Scientist: The target is an NADPH-dependent FMN reductase-like domain-containing protein from Alphaproteobacteria, possibly just one domain of it.

Its sequence: MTKIGIIIGSNRAVSQSARIGDYVQKRLEESDRDTVCDIFSLRDLDIPLWTEDKWKPDSEMSKDWSKISTRIAECDGFVVVAPEWAGMVPPHLKNFLLMCDKGELAHKSAMLIAISSGMGGAYPIAELRMSGYKNNFLMWLPDHMILRNVGSLFTEEVPTELDISLTERLRYSLAFLTDMADAIKPVRARNQNLKKYKFGM

The starting antibody Fv: VH: EVQLEESGPELVKPGASVKISCKASGYTYDLYISNWLRQKPGQGLEWIGWVYKEDIRYNEKFKDKATLTADTSSSIVYMHLSSLTSDDNAVYFCTRREVFDGENYWGEGTLLTVSS VL: DILMTQTPLSLPVSLGDQASISCRSSQSLSYDNLNLFFEWYLQKPGQSPTLLIYKASNRASGVPDRFSGSGSGTDFTLKISRVEAEDLGVYYCFQSAETPNTFGAGTKLEVK

Here is the predicted structure of the unmutated complex.
């Protein structure tokens, strides 16, 4: 049983990120791998902006986070769906990554999916690959997707040829994510020193 | 090398039906979109439709004429043409396009002759 | 339906000349990095069409470097830098960005 967390990086009530997250979940559930998904919708989780109360174990921020933290820690790998807002990763998604300071993501593989209503999407990929792993020790996989003109993708009952092309690339990347998530479990289990350092360099 | 083998030439009477096959062989990935096309004598090429797994799209012009199917256990796709007339005289090509690479492989064509 | 308009329909050349064939679509086919669904074909007499160019600019396996494709959006061009006898035949452009997929009417490349 491999558990994949799907992090939906939009806090909007109606979002293409949520729709793409659902599409990813269905592709994972259709695979011949024994995979279970947990959905982390930043809209639904209502995570407060980080403050130094995060360092206080009995604060309301820490208590509320601990429930979410436990769910994240139970995942073996992740898919991160990141919309591009004003050329940036959404602030709520960056905040989610900042809140993961208890090893919840550590030494686990993740796949990036950037989405854009237009021709963007490259900037969130670059931003998250540059620094989105530093203190949380997440391992970005080399493959990612950028879904441009996302409102037109995966909307028809019979897929377009573009939908077919993108979906088969998605299946390829999700298969690699799932296999890596499963293969690296023993590494975390047998190496107690992986959590020796709280901060990356 | 990918090769597409179409069924041989067909000579049929008006009003009949025919089923044309296309079998792929050679080293390939399993991910192909299979197309059917028509070329009437001295004319250009017309797209009839494609098959990908269980998904099928048709050119509306051919929707009442052609039915596309695939054998999921083999590398064979089929096109059934019904209610044939002399207007259906043509060479019918199958093609397969690799989903990732975009290269398209062509069969040699099936000559269909509808005669009185 | 996307109409693919080729010009010219007939292109007489002397061997060794440069040749240029144009294809215009009635709608934009895609952004530059999504030209996945535009192709050029050559059909020699009595043969099946063979792929020359895919993704608007990529030469298919075995195609000589005298063939080049360019363009995006609605305007695409095939160039042959030095026409050889084996290049004679009918050239078709093709789009698969939308169904029905459509071909141009063809350009016959022939010796003067």
């Amino acid at each position: 049983m491999t558990k994949i967390g799907i992090i939906i990086g939009s806090n909007r009530a109606v979002s293409q990120s949520a729709r793409i997250g659902d599409y990813v979940q269905k592709r994972l559930e259709e695979s011949d791998r024994d995979t279970v998904c947990d959905i982390f919708s930043l809209r639904d989780l209502d995570i407060p902006l980080w403050t130094e109360d995060k360092w206080k174990p009995d604060s309301e921020m820490s208590k509320d986070w601990s429930k979410i933290s436990t769910r994240i820690a139970e995942c073996d790998g992740f898919v991160v769906v990141a919309p591009e807002w004003a050329g940036m990763v959404p602030p709520h998604l960056k905040n989610f990554l900042l809140m993961c300071d208890k090893g919840e993501l550590a030494h686990k593989s993740a796949m990036l999916i950037a989405i854009s209503s237009g021709m963007g999407g490259a900037y969130p990929i670059a931003e998250l690959r540059m620094s989105g792993y530093k203190n949380n020790f997440l391992m970005w996989l080399p493959d990612h997707m950028i879904l441009r003109n996302v409102g037109s993708l995966f909307t028809e009952e019979v897929p377009t040829e573009l939908d077919i092309s993108l979906t088969e690339r998605l299946r390829y990347s999700l298969a690699f994510l799932t296999d890596m998530a499963d293969a690296i479990k023993p590494v975390r289990a047998r190496n107690q020193n992986l959590k020796k350092y709280k901060f990356g360099m | 090398e990918v090769q597409l083998e179409e069924s041989g030439p067909e000579l049929v009477k008006p009003g009949a039906s025919v089923k044309i096959s296309c079998k792929a062989s050679g080293y390939t990935y399993d991910l192909y979109i299979s197309n059917w096309l028509r070329q009437k004598p001295g004319q250009g090429l017309e797209w009839i439709g494609w098959v990908y797994k269980e998904d099928i799209r048709y050119n509306e012009k051919f929707k009442d004429k052609a039915t596309l199917t695939a054998d999921t256990s083999s590398s064979i796709v089929y096109m059934h043409l019904s209610s044939l007339t002399s207007d259906d005289n043509a060479v019918y090509f199958c093609t397969r396009r690799e989903v990732f690479d975009g290269e398209n492989y062509w069969g040699e064509g099936t000559l269909l002759t509808v005669s009185s | 339906d996307i109409l693919m308009t080729q010009t010219p329909l007939s292109l007489p050349v002397s061997l060794g000349d440069q040749a240029s064939i144009s294809c215009r679509s009635s709608q934009s086919l895609s952004y530059d990095n999504l030209n996945l669904f535009f192709e050029w074909y050559l059909q020699k007499p009595g043969q099946s069409p063979t792929l020359l160019i895919y993704k608007a600019s990529n030469r298919a396996s075995g195609v000589p470097d005298r063939f080049s494709g360019s363009g995006s959006g609605t305007d695409f061009t095939l160039k042959i830098s030095r026409v050889e006898a084996e290049d004679l035949g009918v050239y078709y452009c093709f789009q698969s960005a939308e169904t029905p997929n459509t071909f141009g009417a063809g350009t016959k490349l022939e010796v003067k």

Where does the antibody sit?

Colleague: On an acidic helix bearing target E161, I164 and E168, and on nearby loops. Numbering is sequential along each chain, and antibody residues are marked heavy or light. The structures and effects on binding are all computed, so they are plausible guesses rather than measurements.

Scientist: What does light E98Q do in the first trial?

Colleague: The glutamate has no lasting contact with the target. The predicted effect is strongly positive, and this becomes the parent sequence, the one subsequent swaps build on. Glutamine makes no lasting contact either, and light S96 loses its hydrogen bond to target E161. Contacts don't explain the gain, though shedding negative charge may suit an acidic site.

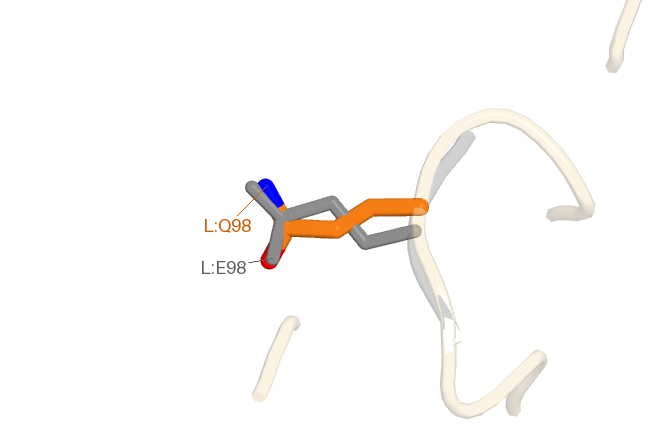
Light E98Q, with the old side chain gray and the new orange; target residues, blue in close-ups, are too distant to appear here. Throughout, dashed lines are the polar contacts of just the one model drawn; the description keeps to bonds found in a majority of the models.

Scientist: What about heavy Y52M/light D32R?

Colleague: Heavy Y52 lies against target I164 and E168, hydrogen-bonding to the latter, while light D32 forms a salt bridge with target R148. The pair is expected to hurt badly and is dropped. No reliable pose emerges. Losing the tyrosine's contacts or putting two arginines together could be responsible.

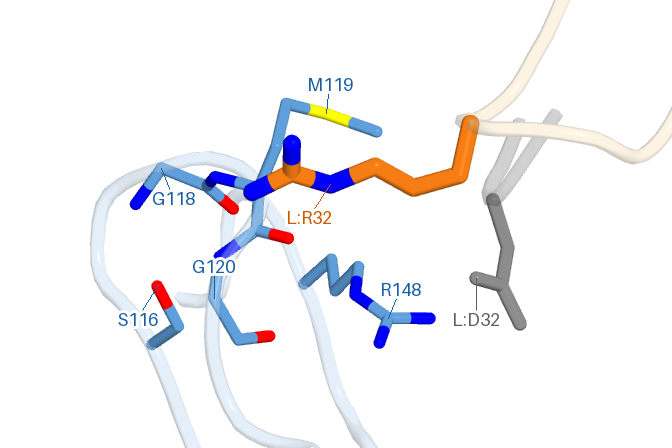
Light D32R, overlaid on the parent sequence's pose, near target M119 and R148.

Scientist: And heavy R97E?

Colleague: The arginine makes a salt bridge with target E161. Reversing its charge is predicted to be very harmful, so arginine stays. The antibody has no dependable placement, probably because an attraction becomes a repulsion between glutamates.

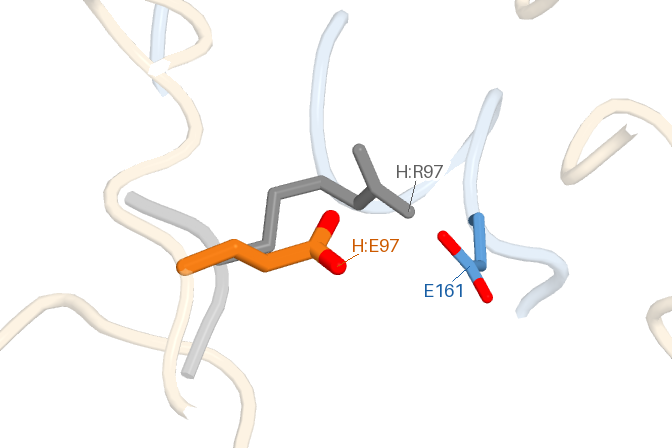
Heavy R97E, overlaid on the parent sequence's pose, beside target E161.

Scientist: How does heavy D55Y/R97K fare?

Colleague: Heavy D55 touches target P159, and heavy R97 pairs with target E161. The predicted effect is positive, and both swaps join the parent sequence. Lysine keeps the salt bridge, while tyrosine covers target V158 as well as P159. A ring plausibly suits that nonpolar patch, but this trial cannot separate the swaps.

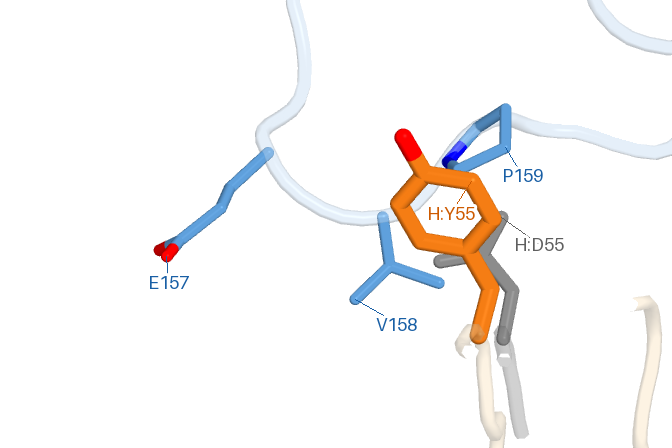
Heavy D55Y with target E157, V158 and P159.

Scientist: What happens with heavy R57H?

Colleague: This arginine forms a salt bridge with target E156, hydrogen-bonds to the backbone of target V158 and P159, and rests against V158 and T160. The swap is expected to hurt and is not kept. Histidine retains only the packing against V158, and heavy W50 loses its hydrogen bond to target E161. Histidine likely lacks the reach and charge this loop needs.

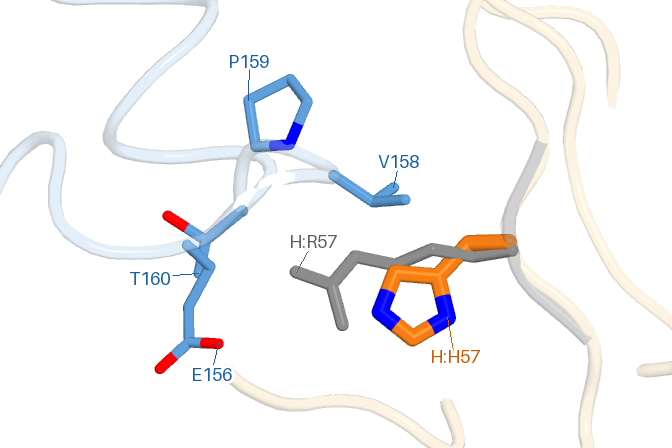
Heavy R57H with target E156, V158, P159 and T160.

Scientist: And heavy Y55M/light N101F?

Colleague: Heavy Y55 covers target V158 and P159, and light N101 hydrogen-bonds to target E161. The predicted effect is strongly negative, so neither is retained. Methionine touches only P159, and phenylalanine meets E161 without a hydrogen bond. Heavy W50 also trades its contacts with E161 for packing against target V158. Depriving a carboxylate of polar partners may be costly, although either swap could contribute.

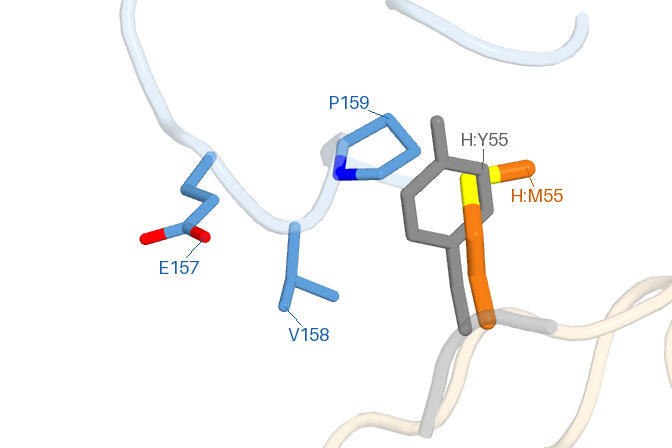
Heavy Y55M with target E157, V158 and P159.

Scientist: What does heavy I56S do?

Colleague: The isoleucine only grazes target V158. The swap is predicted to be harmless, without a gain, so the parent sequence stands. Serine grazes the same residue, suggesting this side chain matters little to the interface.

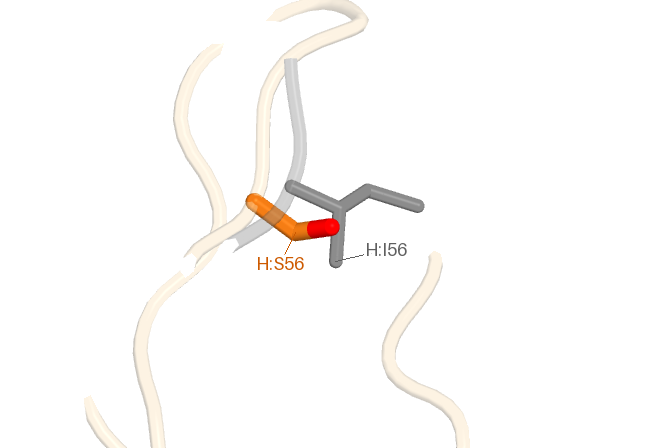
Heavy I56S, with no target residue near enough to draw.

Scientist: How about light D32G?

Colleague: The aspartate sits against target R148 in a salt bridge. The predicted effect is neutral, and the swap is left behind. Glycine just brushes target M119 and R148, while heavy F100 gains contact with target E168. The salt bridge appears dispensable.

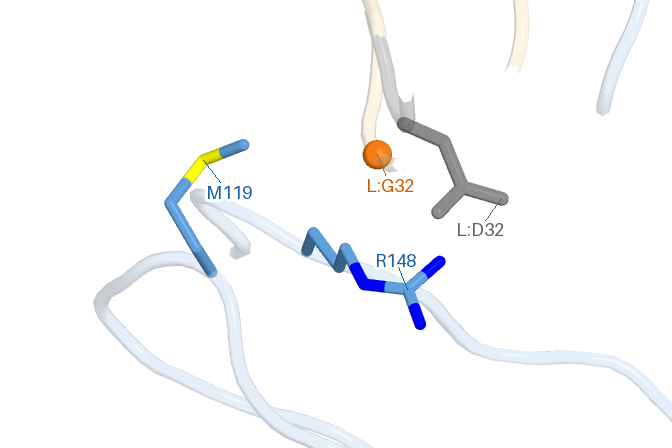
Light D32G with target M119 and R148.

Scientist: And light Y31T?

Colleague: The tyrosine hydrogen-bonds to the backbone of target R148 and nestles against target R148, L162 and L166. The swap is expected neither to help nor to hurt, so tyrosine stays. Threonine touches target M119 instead, and light D32 loses its packing against R148. The contacts don't explain why those losses cost so little.

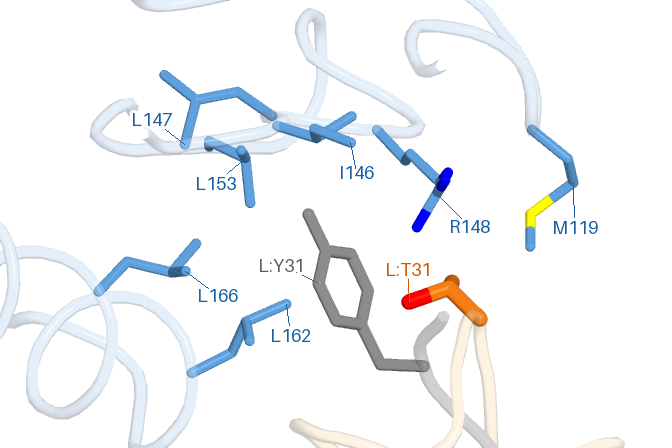
Light Y31T with target residues including M119, R148, L162 and L166.

Scientist: What comes of light D32T?

Colleague: Again the starting point is the aspartate paired with target R148. The swap is predicted to be harmless but no improvement, and is not adopted. Threonine lies against target M119 and R148, so this position seems not to need a negative charge.

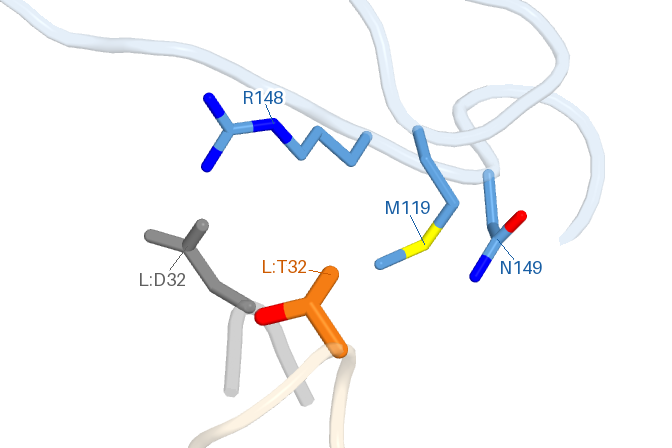
Light D32T with target M119, R148 and N149.

Scientist: What about heavy I33V?

Colleague: The isoleucine presses against target E161 and I164. Shortening it is predicted to be harmful, so it stays. Valine scarcely reaches either residue, and heavy K97 loses its salt bridge to E161. The extra carbon probably fills space that supports the neighboring charge pair.

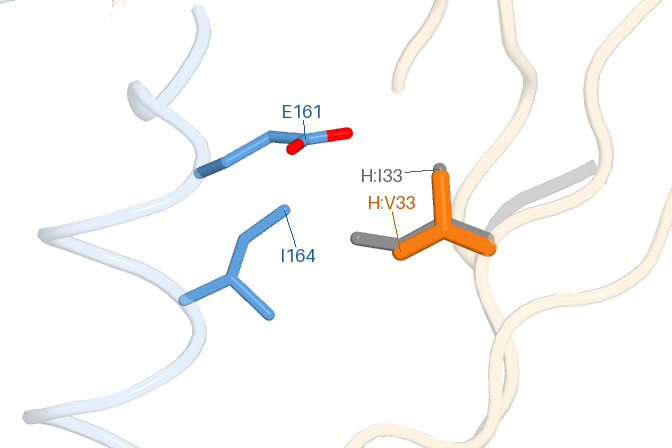
Heavy I33V with target E161 and I164.

Scientist: And light L36I?

Colleague: The leucine has no persistent target contact. This swap is expected to help, and it enters the parent sequence. Isoleucine has none either, but neighboring light N35 now touches target L162 and hydrogen-bonds to target S165. Meanwhile, heavy W50 loses its contacts with target E161, and light D32 its packing against target R148. The benefit may be indirect, through a reshaped light-chain loop.

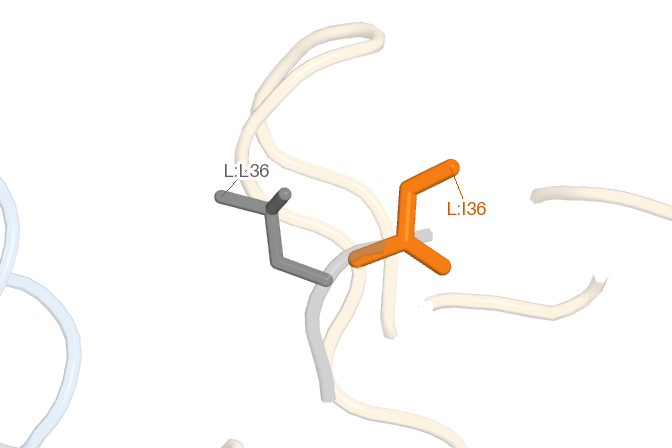
Light L36I, with no target residue close enough to show.

Scientist: How does light F37I fare?

Colleague: The ring leans on target E161 and L162. The predicted effect is negative, and phenylalanine remains. Isoleucine reaches only L162, and light N35 loses its new contacts, although light D32 gains a salt bridge with target R148. The broad ring likely helps seat this loop on the helix.

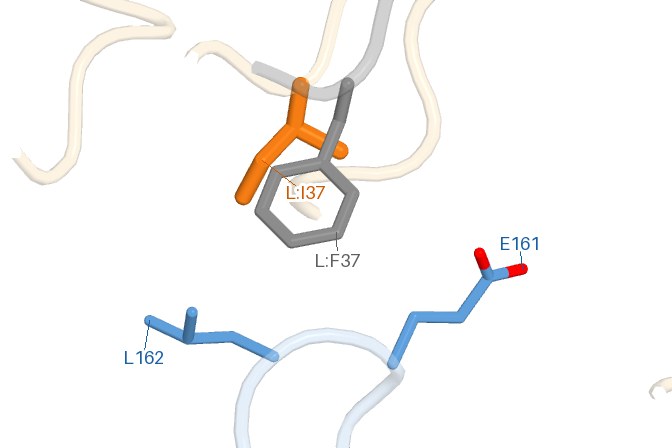
Light F37I with target E161 and L162.

Scientist: What does heavy K97R do?

Colleague: The lysine pairs with target E161. Restoring arginine has a neutral predicted effect, so lysine stays. The salt bridge persists, and E161 gains hydrogen bonds from heavy W50 and light N101 while losing one from light S96. Either positive residue seems to serve, which suggests heavy D55Y drives the gain in the earlier double swap.

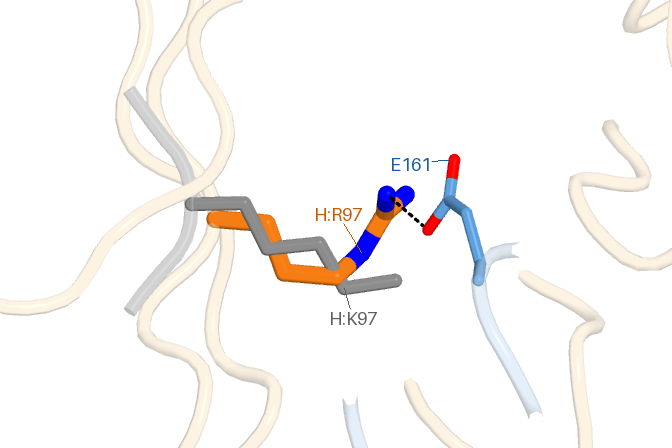
Heavy K97R with target E161.

Scientist: And light Y31K?

Colleague: Here the tyrosine hydrogen-bonds to the backbone of target R148 and contacts target R148, L153, L162 and L166. The swap is predicted to be harmful and is discarded. Lysine touches only L162. Since threonine is tolerated in an earlier parent sequence, the trouble may be positive charge near R148 and the leucines, more than the missing ring.

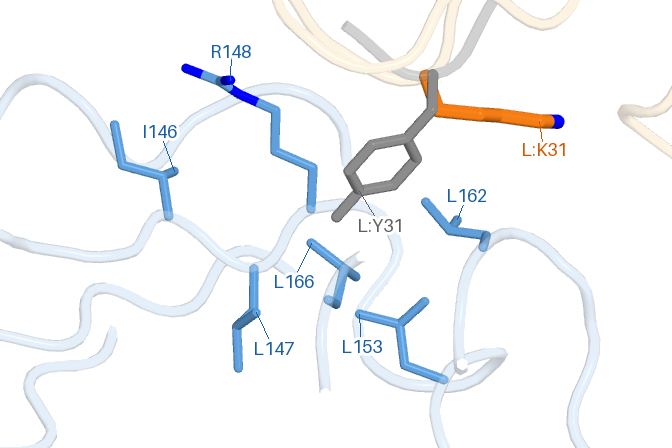
Light Y31K with target residues including R148, L153, L162 and L166.

Scientist: Which design is best overall?

Colleague: The one carrying heavy D55Y/R97K and light L36I/E98Q. Their combined predicted effect is strongly positive, and the interface is modeled with confidence.

Its sequence: VH: EVQLEESGPELVKPGASVKISCKASGYTYDLYISNWLRQKPGQGLEWIGWVYKEYIRYNEKFKDKATLTADTSSSIVYMHLSSLTSDDNAVYFCTRKEVFDGENYWGEGTLLTVSS VL: DILMTQTPLSLPVSLGDQASISCRSSQSLSYDNLNIFFEWYLQKPGQSPTLLIYKASNRASGVPDRFSGSGSGTDFTLKISRVEAEDLGVYYCFQSAQTPNTFGAGTKLEVK

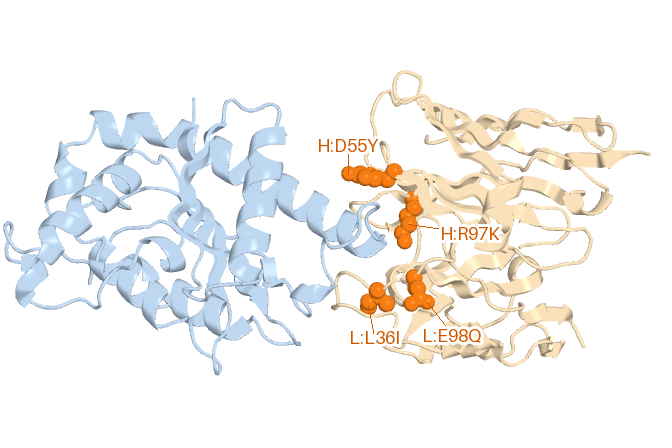
The final complex, with the target pale blue, the antibody pale orange and the changed side chains as orange spheres.

Scientist: So what does this target want from a binder?

Colleague: The predictions favor positive charges facing its glutamates: lysine or arginine at heavy 97 for target E161, and arginine at heavy 57 for target E156 and the nearby backbone. They also favor substantial packing around those charges, with isoleucine at heavy 33, phenylalanine at light 37 and probably tyrosine at heavy 55. Heavy Y52 and K53 supply polar partners for target E168, though neither is tested alone. Away from direct contact, glutamine at light 98 and isoleucine at light 36 are preferred.

Heavy 56 and light 32 tolerate small neutral residues. The predictions argue against an acid at heavy 97, lysine at light 31, smaller side chains at heavy 33, heavy 57 or light 37, and possibly a nonpolar ring at light 101 beside target E161.